The target was the reverse transcriptase zinc-binding domain-containing protein from Paniceae.

Target sequence: MLLFSSAGFYRWTAASQPADPFAAHIWANVAIPCCKQHFLWLVHRHRLPSAALLRHRNIIDSPSCTFCGAHEDQDHLLLRCNRARRIWRLLGWPSVPYLSSFRELWTLPELPDGTVPSARSAILTAILWHIWKGRNELVSNGVHVPPRTTFTAIATDLELWKHRTKDESARTSLVLWSLHFRNIVI

Starting nanobody binder, numbered sequentially: QVQLQESGGGLVQAGGSLRLSCAASGSVDSIKTNGWYRQAPGKEREFVAAINRRGNTGYRDSVKGRFTISRDNAKNTVYLQMNSLKPEDTAVYYCAAFENKYSRDPDYWGQGTQVTVSS

Folding the sequences together gives this model.
């Protein structure tokens, strides 16, 4: 599967080390708004300000997850925490907490039939973004965002993002997935 | 299994209206989303509209504002009201249904109904 279409960039860097084709895919995907491309870039670089990262930088005193008390690195907050795990389970992807890395999300066979990589990446980005926002609501405000609210927010983003691309296959995927998110039974 | 049967196609002048119907039978409780697709000669089948069980709708941009998808749950029937028809809307229209698989592609298709819009 060609998730990364920046062949010129990829070939240019191949002589000394592999190109970063995920980064090229992020920037090339016009369906994803630029602030969410930036979010996904931070996820790719392991630079989301998790409790573990902030503790490592001596900004806070504890690396512990606000929800469950476990060590909160980036993969914990996005995938493994029981808060995130509930979202992934309701989406029908209960294997996600057991992935070794968030990057494996792009290789899971049960995610949307990924003949349109830009839509697949937009959907995954919207999910990760709203898991992150829900975590931040808990950390900053003590608010537990309900799963219905999370799925509605994802659907709303996809409905807006479809207008950013002219690829009709991607637009169709974003519409159908928006309807799917709104239809999830809690 | 689910069976889908379209009706209501025909010939109409540009600017006119048609209402397509899709009657569903069989194990209809498994259907989560109903859709309409269309295929013009020599072109690939393309998405037109969809409606889920909760009543949320989505449209292809070129038909938004002109076409309305709706559902009568008592009759297990989905409608496509097509207004302000253009020659470009000429196609075979297919009813489609999605089950709990959360797939991009429909699980069931109707046989199609021809819509012809004369200029």
């Amino acid at each position: 599967m060609l998730l990364f279409s920046s062949a010129g960039f990829y070939r240019w860097t191949a002589a000394s080390q592999p190109a970063d084709p995920f980064a090229a895919h992020i920037w090339a995907n016009v369906a994803i708004p630029c602030c969410k491309q930036h979010f996904l870039w931070l996820v790719h670089r392991h630079r989301l300000p998790s409790a573990a990262l902030l503790r490592h930088r001596n900004i806070i005193d504890s690396p512990s997850c606000t929800f469950c008390g476990a060590h909160e690195d980036q993969d914990h907050l996005l995938l493994r925490c029981n808060r995130a795990r509930r979202i992934w389970r309701l989406l029908g992807w209960p294997s996600v907490p057991y992935l070794s890395s968030f990057r494996e999300l792009w290789t899971l066979p049960e995610l949307p039939d990924g003949t349109v990589p830009s839509a697949r990446s937009a959907i995954l980005t919207a999910i990760l973004w709203h898991i992150w926002k829900g975590r931040n609501e808990l950390v900053s405000n003590g608010v537990h965002v309900p799963p219905r609210t999370t799925f509605t927010a994802i659907a709303t983003d996809l409905e807006l993002w479809k207008h950013r691309t002219k690829d009709e296959s991607a637009r169709t995927s974003l519409v159908l997935w928006s309807l799917h998110f709104r239809n999830i039974v809690i | 299994q689910v069976q889908l049967q379209e009706s209501g196609g025909g010939l109409v002048q540009a600017g006119g209206s048609l209402r397509l119907s899709c009657a569903a039978s069989g194990s209809v409780d498994s259907i989560k989303t109903n859709g309409w697709y269309r295929q013009a000669p020599g072109k690939e089948r393309e998405f037109v509209a969809a409606i889920n069980r909760r009543g949320n709708t989505g449209y292809r941009d070129s038909v938004k504002g002109r076409f309305t998808i709706s559902r009568d749950n008592a009759k297990n029937t989905v409608y496509l009201q097509m207004n302000s028809l253009k020659p470009e809307d000429t196609a075979v229209y297919y009813c489609a249904a999605f089950e709990n698989k959360y797939s991009r592609d429909p699980d069931y298709w109707g046989q199609g109904t021809q819509v012809t819009v004369s200029s």

All structures and mutation effects described here were computed by a predictive model rather than measured.

## Round 1: position 101

According to the prediction, the variant with K to P at binder position 101 bound the target better than the starting design. In CDR3, lysine had made no steady contact, whereas proline rested against target H180. The gain may have come from this contact or simply from removing a long, charged side chain. The variant became the working design.

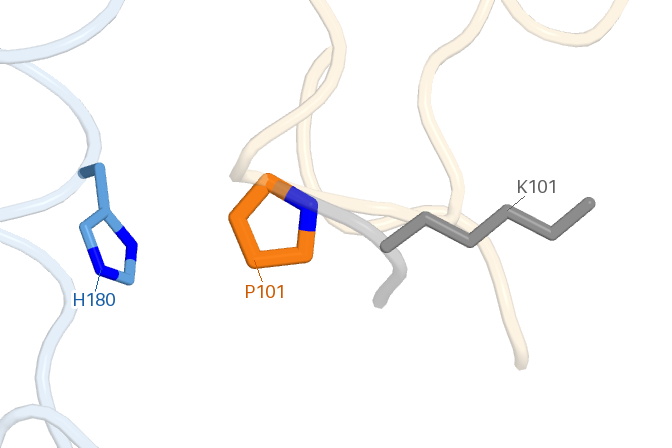
K to P at position 101 beside target H180, with the old binder laid onto the new pose (old side chain gray, new orange, target blue). Dashes in these pictures mark polar contacts in a single prediction; the discussion ignores those that don't recur across predictions.

## Round 2: position 33

T to I at position 33, when placed in the working design, favorably shifted predicted binding. This CDR1 threonine had grazed only target L179, while isoleucine also reached L176 and H180, all lightly. A larger nonpolar side chain probably suited this leucine-bearing helix face. The mutation was kept.

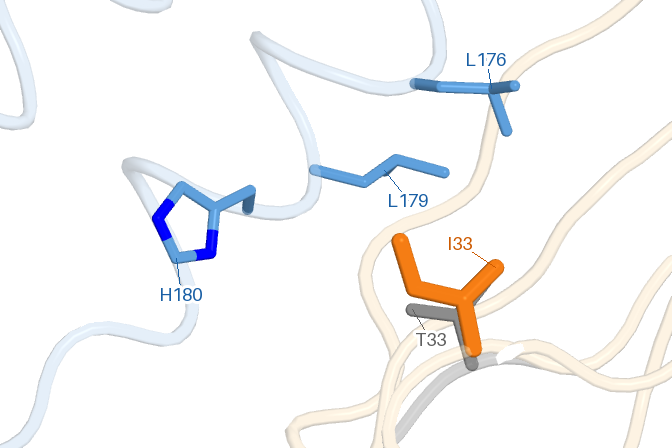
T to I at position 33, with target L176, L179 and H180.

## Round 3: position 58

Model output for G to A at position 58 indicated impaired binding. The CDR2 glycine had just brushed target V175 and L179. Alanine pressed against both, but binder R60 lost its packing against target E168, and binder D61 its hydrogen bond to target H163. The added methyl may have displaced the neighboring framework. Glycine was retained.

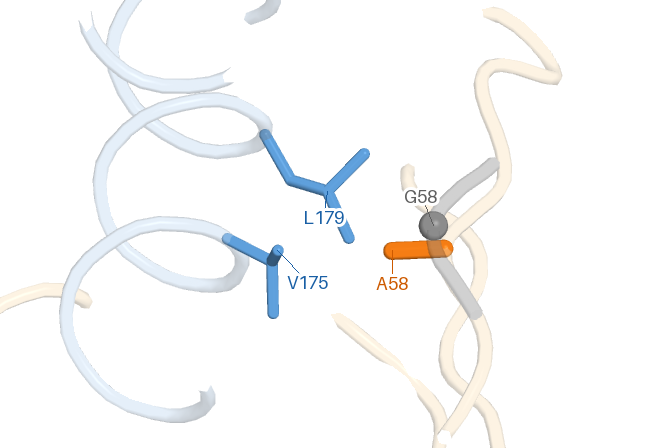
G to A at position 58, with target V175 and L179.

## Round 4: positions 98 and 101

The variant with F to Q at position 98 and P to H at position 101 was predicted to bind far worse than the working design. In CDR3, glutamine scarcely reached target L176, where phenylalanine had packed. Histidine still lay against target H180 and added a hydrogen bond to it. Lost hydrophobic packing was a plausible cause, although neither mutation was isolated. Both were dropped.

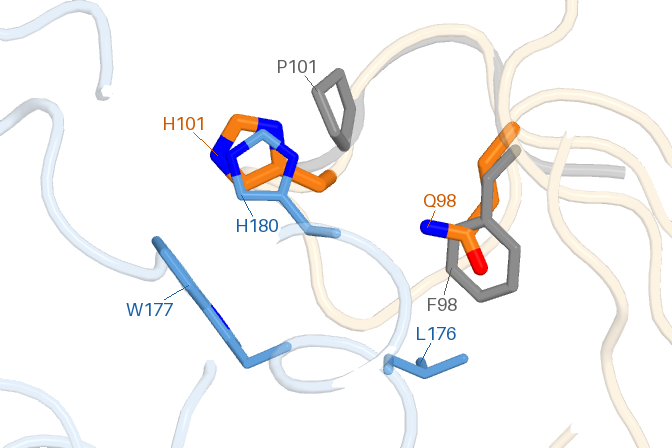
F to Q at position 98 and P to H at position 101, with target L176, W177 and H180.

## Round 5: positions 59 and 101

Y to L at position 59 with P to G at position 101 left predicted binding about where it was. Leucine in CDR2 kept the backbone hydrogen bond to target K162. Glycine only skimmed target L176, W177 and H180. Binder R60 lost its packing against target E168, and binder Y102 its hydrogen bond to the target L91 backbone. Proline's packing thus appeared dispensable, at least in this pair, which was not adopted.

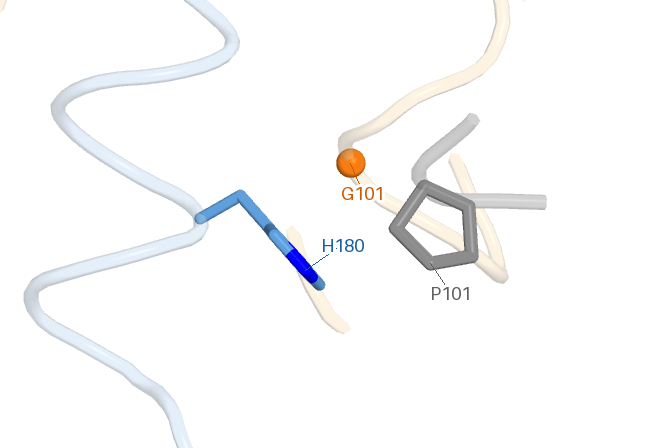
P to G at position 101, with target H180.

## Round 6: position 34

For N to S at position 34, the model indicated essentially unaltered binding. Neither residue at this CDR1 position made steady contact with the target, which probably explained the tolerance. Asparagine stayed.

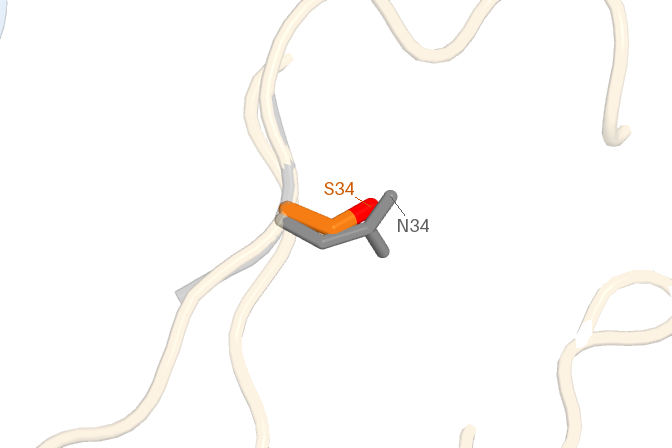
N to S at position 34, with no target residue close enough to draw.

## Round 7: positions 54 and 59

According to the prediction, the variant with R to Y at position 54 and Y to N at position 59 bound much like the working design. In CDR2, tyrosine removed a positive charge near target R148 and stayed against N183, but lost arginine's hydrogen bond to the target R182 backbone. Binder N59 kept the backbone bond to target K162, and binder N52 gained packing against target L179. These changes may have offset each other. Neither mutation was kept.

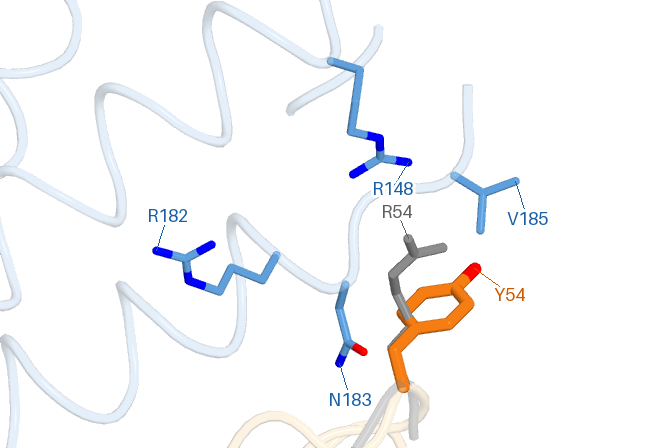
R to Y at position 54, with target R148, R182, N183 and V185.

## Round 8: position 58

G to L at position 58 shifted predicted binding very unfavorably. Glycine had lain close to target V175 and L179, and with leucine the model could not place the binder reliably. Together with the alanine result, this suggested too little room for a side chain. The mutation was dropped.

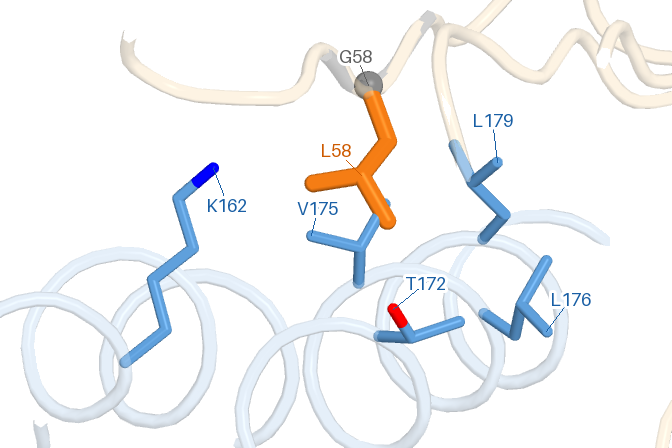
G to L at position 58, laid onto the earlier design's pose, with target K162, T172, V175, L176 and L179.

## Round 9: positions 52 and 104

Model output for N to M at position 52 with R to M at position 104 indicated severely impaired binding. Binder N52 in CDR2 had hydrogen-bonded to the target L179 backbone and rested against N183, while binder R104 in CDR3 had contacted target G114. No dependable pose emerged, and the two effects could not be separated. The working design was unchanged.

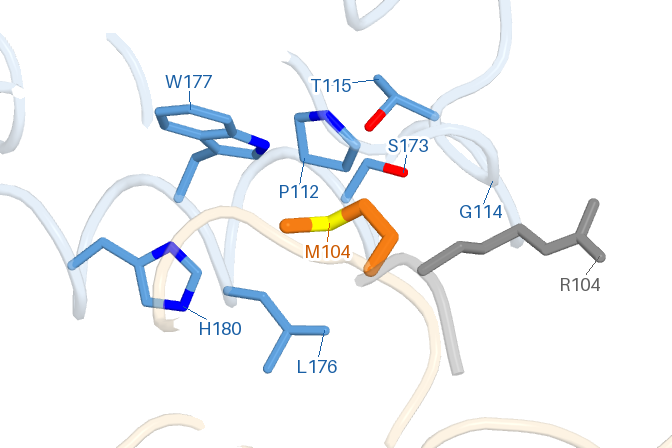
R to M at position 104, with nearby target residues including P112, G114, T115 and W177.

## Round 10: position 52

The variant with N to G at position 52 was predicted to bind far worse than the working design. Glycine lost the hydrogen bond to the target L179 backbone and only grazed N183. New hydrogen bonds from binder R54 to target N183 and from binder Y102 to target H180 apparently did not compensate. Asparagine, whose amide probably anchored CDR2, was retained.

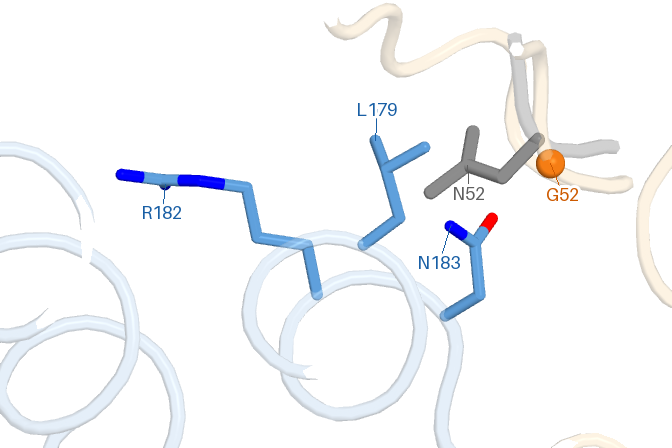
N to G at position 52, with target L179, R182 and N183.

## Round 11: positions 56 and 100

N to D at position 56 and N to T at position 100, placed together in the working design, favorably shifted predicted binding. In CDR2, aspartate lay against target R182 as asparagine had, and its negative charge may have suited that arginine, although no salt bridge was seen. Position 100 in CDR3 made no steady contact before or after, but neighboring P101 gained packing and a backbone hydrogen bond with target W177. Binder D61 lost its hydrogen bond to target H163. Neither mutation could be credited alone, and both were carried forward.

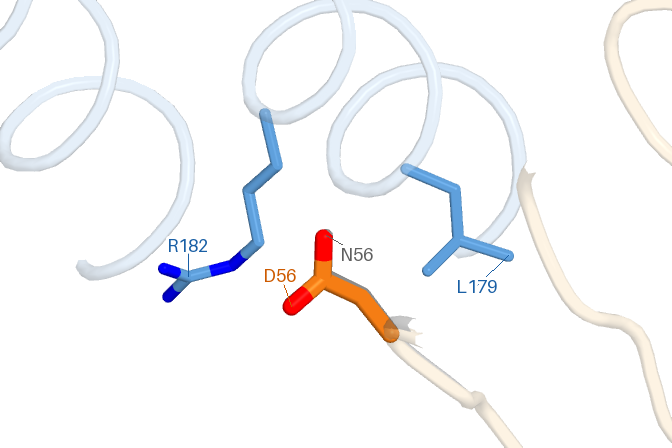
N to D at position 56, with target L179 and R182.

## Round 12: position 58

For G to I at position 58, the model indicated greatly impaired binding. It found no reliable arrangement of the complex. The branched side chain probably could not fit where glycine had approached target V175 and L179, despite their nonpolar character. Glycine stayed.

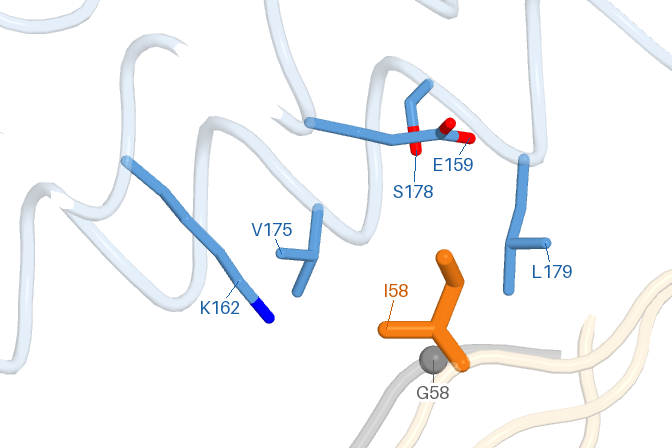
G to I at position 58, with target E159, K162, V175, S178 and L179.

## Round 13: position 52

According to the prediction, the variant with N to P at position 52 bound far worse than the working design. Its placement was uncertain. Proline lacked the amide that had bonded to the target L179 backbone, and may also have distorted CDR2 beside target N183. The mutation was rejected.

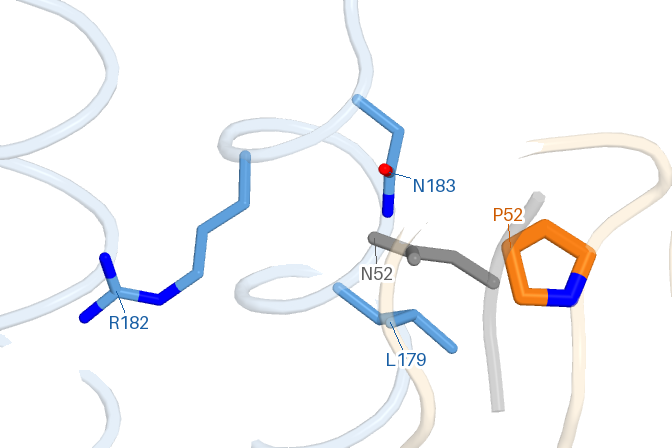
N to P at position 52, with target L179, R182 and N183.

## Round 14: position 57

T to Y at position 57 left predicted binding roughly where it was. Both residues made only glancing contact with target L179, suggesting that this CDR2 side chain pointed largely away from the interface. Threonine was retained.

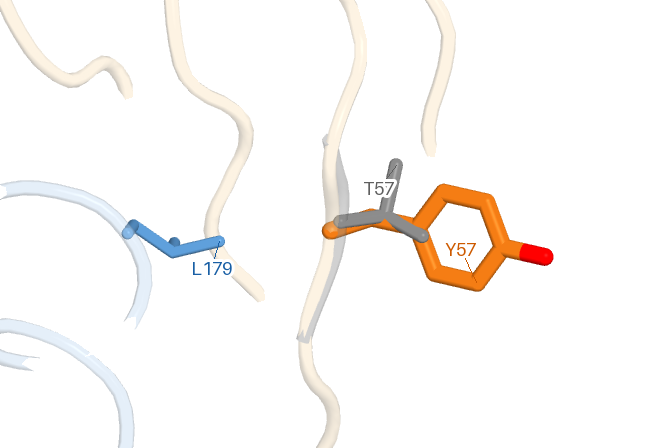
T to Y at position 57, with target L179.

## Round 15: positions 56 and 58

Model output for D to G at position 56 with G to S at position 58 indicated severely impaired binding. The binder had no well-defined pose. The pair removed the side chain facing target R182 and added one beside target V175 and L179. Crowding at position 58 fitted the earlier results, but either mutation could have contributed. Both were dropped.

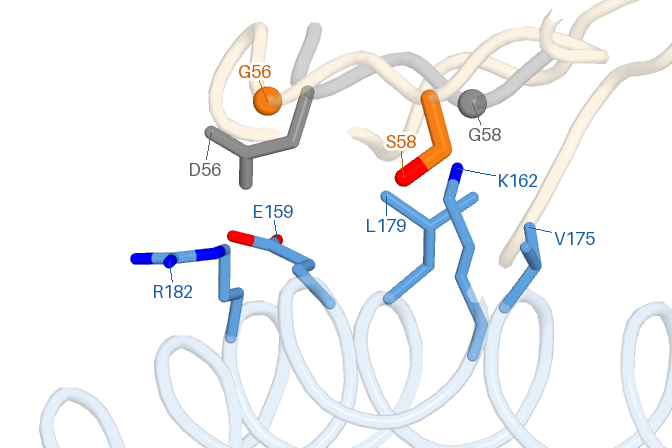
D to G at position 56 and G to S at position 58, with target residues including V175, L179 and R182.

## Round 16: positions 57 and 58

The variant with T to R at position 57 and G to R at position 58 was predicted to bind far worse than the working design. Both original residues had brushed target L179, and the new contacts could not be resolved. Since position 57 had tolerated tyrosine, bulk at 58 was the likelier cause, though this pair did not isolate it. Neither mutation was kept.

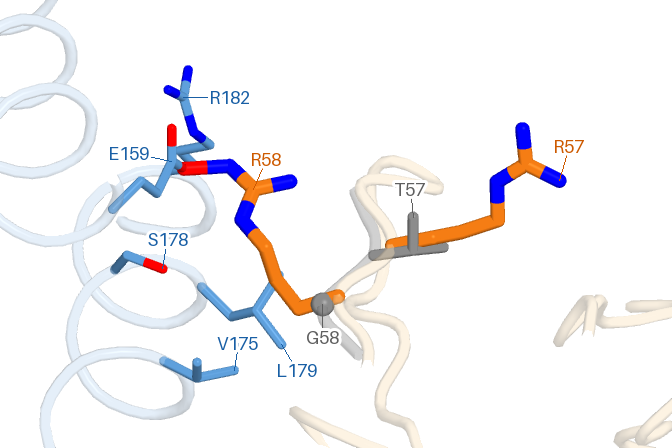
T to R at position 57 and G to R at position 58, with target residues including V175, L179 and R182.

## Round 17: position 59

Y to F at position 59 left predicted binding essentially unchanged. The hydrogen bond to target K162 persisted, as it had with leucine and asparagine, presumably because it came from the binder's backbone. Tyrosine stayed.

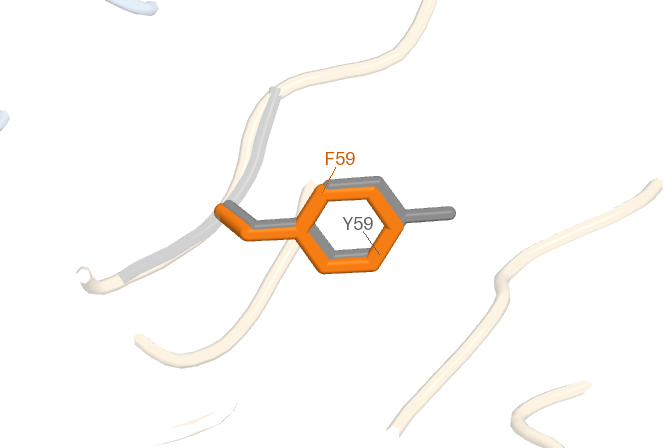
Y to F at position 59, with no target residue close enough to draw.

## Final design and target preferences

The highest-ranked variant combined T to I at position 33, N to D at position 56, N to T at position 100 and K to P at position 101. It was predicted to bind far better than the start, with a confidently modelled interface.

Final sequence: QVQLQESGGGLVQAGGSLRLSCAASGSVDSIKINGWYRQAPGKEREFVAAINRRGDTGYRDSVKGRFTISRDNAKNTVYLQMNSLKPEDTAVYYCAAFETPYSRDPDYWGQGTQVTVSS

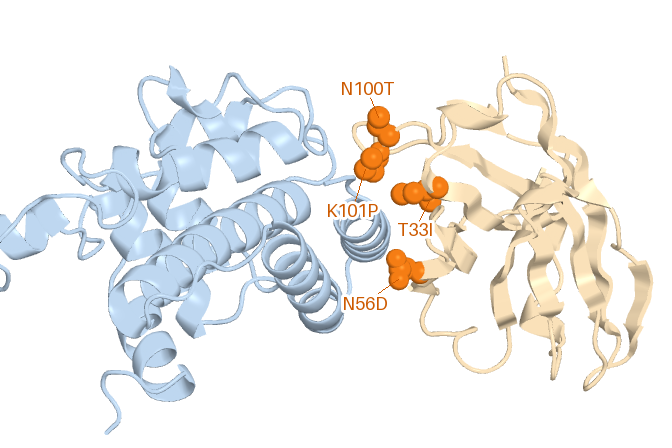
The final complex, with the target pale blue, the binder pale orange and side chains that differ from the start as orange spheres.

The predictions favored nonpolar coverage of the target's helical face from T172 to H180. Binder F47 covered target T172 and V175, binder I33 met L176, L179 and H180, and binder F98 met L176. Binder P101 and Y102 both lay against target W177. Proline was preferred to lysine at 101, although glycine was tolerated in one pair.

Polar contacts bordered this patch. The model favored asparagine at binder position 52, bonded to the target L179 backbone. It also favored D56, facing target R182, in combination with binder T100. Framework R60 formed a salt bridge with target E168, and framework D61 with target K162 and R171, though neither was varied.

Binder positions 34, 54, 57 and 59 tolerated the substitutions tried, without predicted gain. The predictions argued most clearly against replacing binder N52 or adding a side chain at G58, and more tentatively against a polar replacement for F98.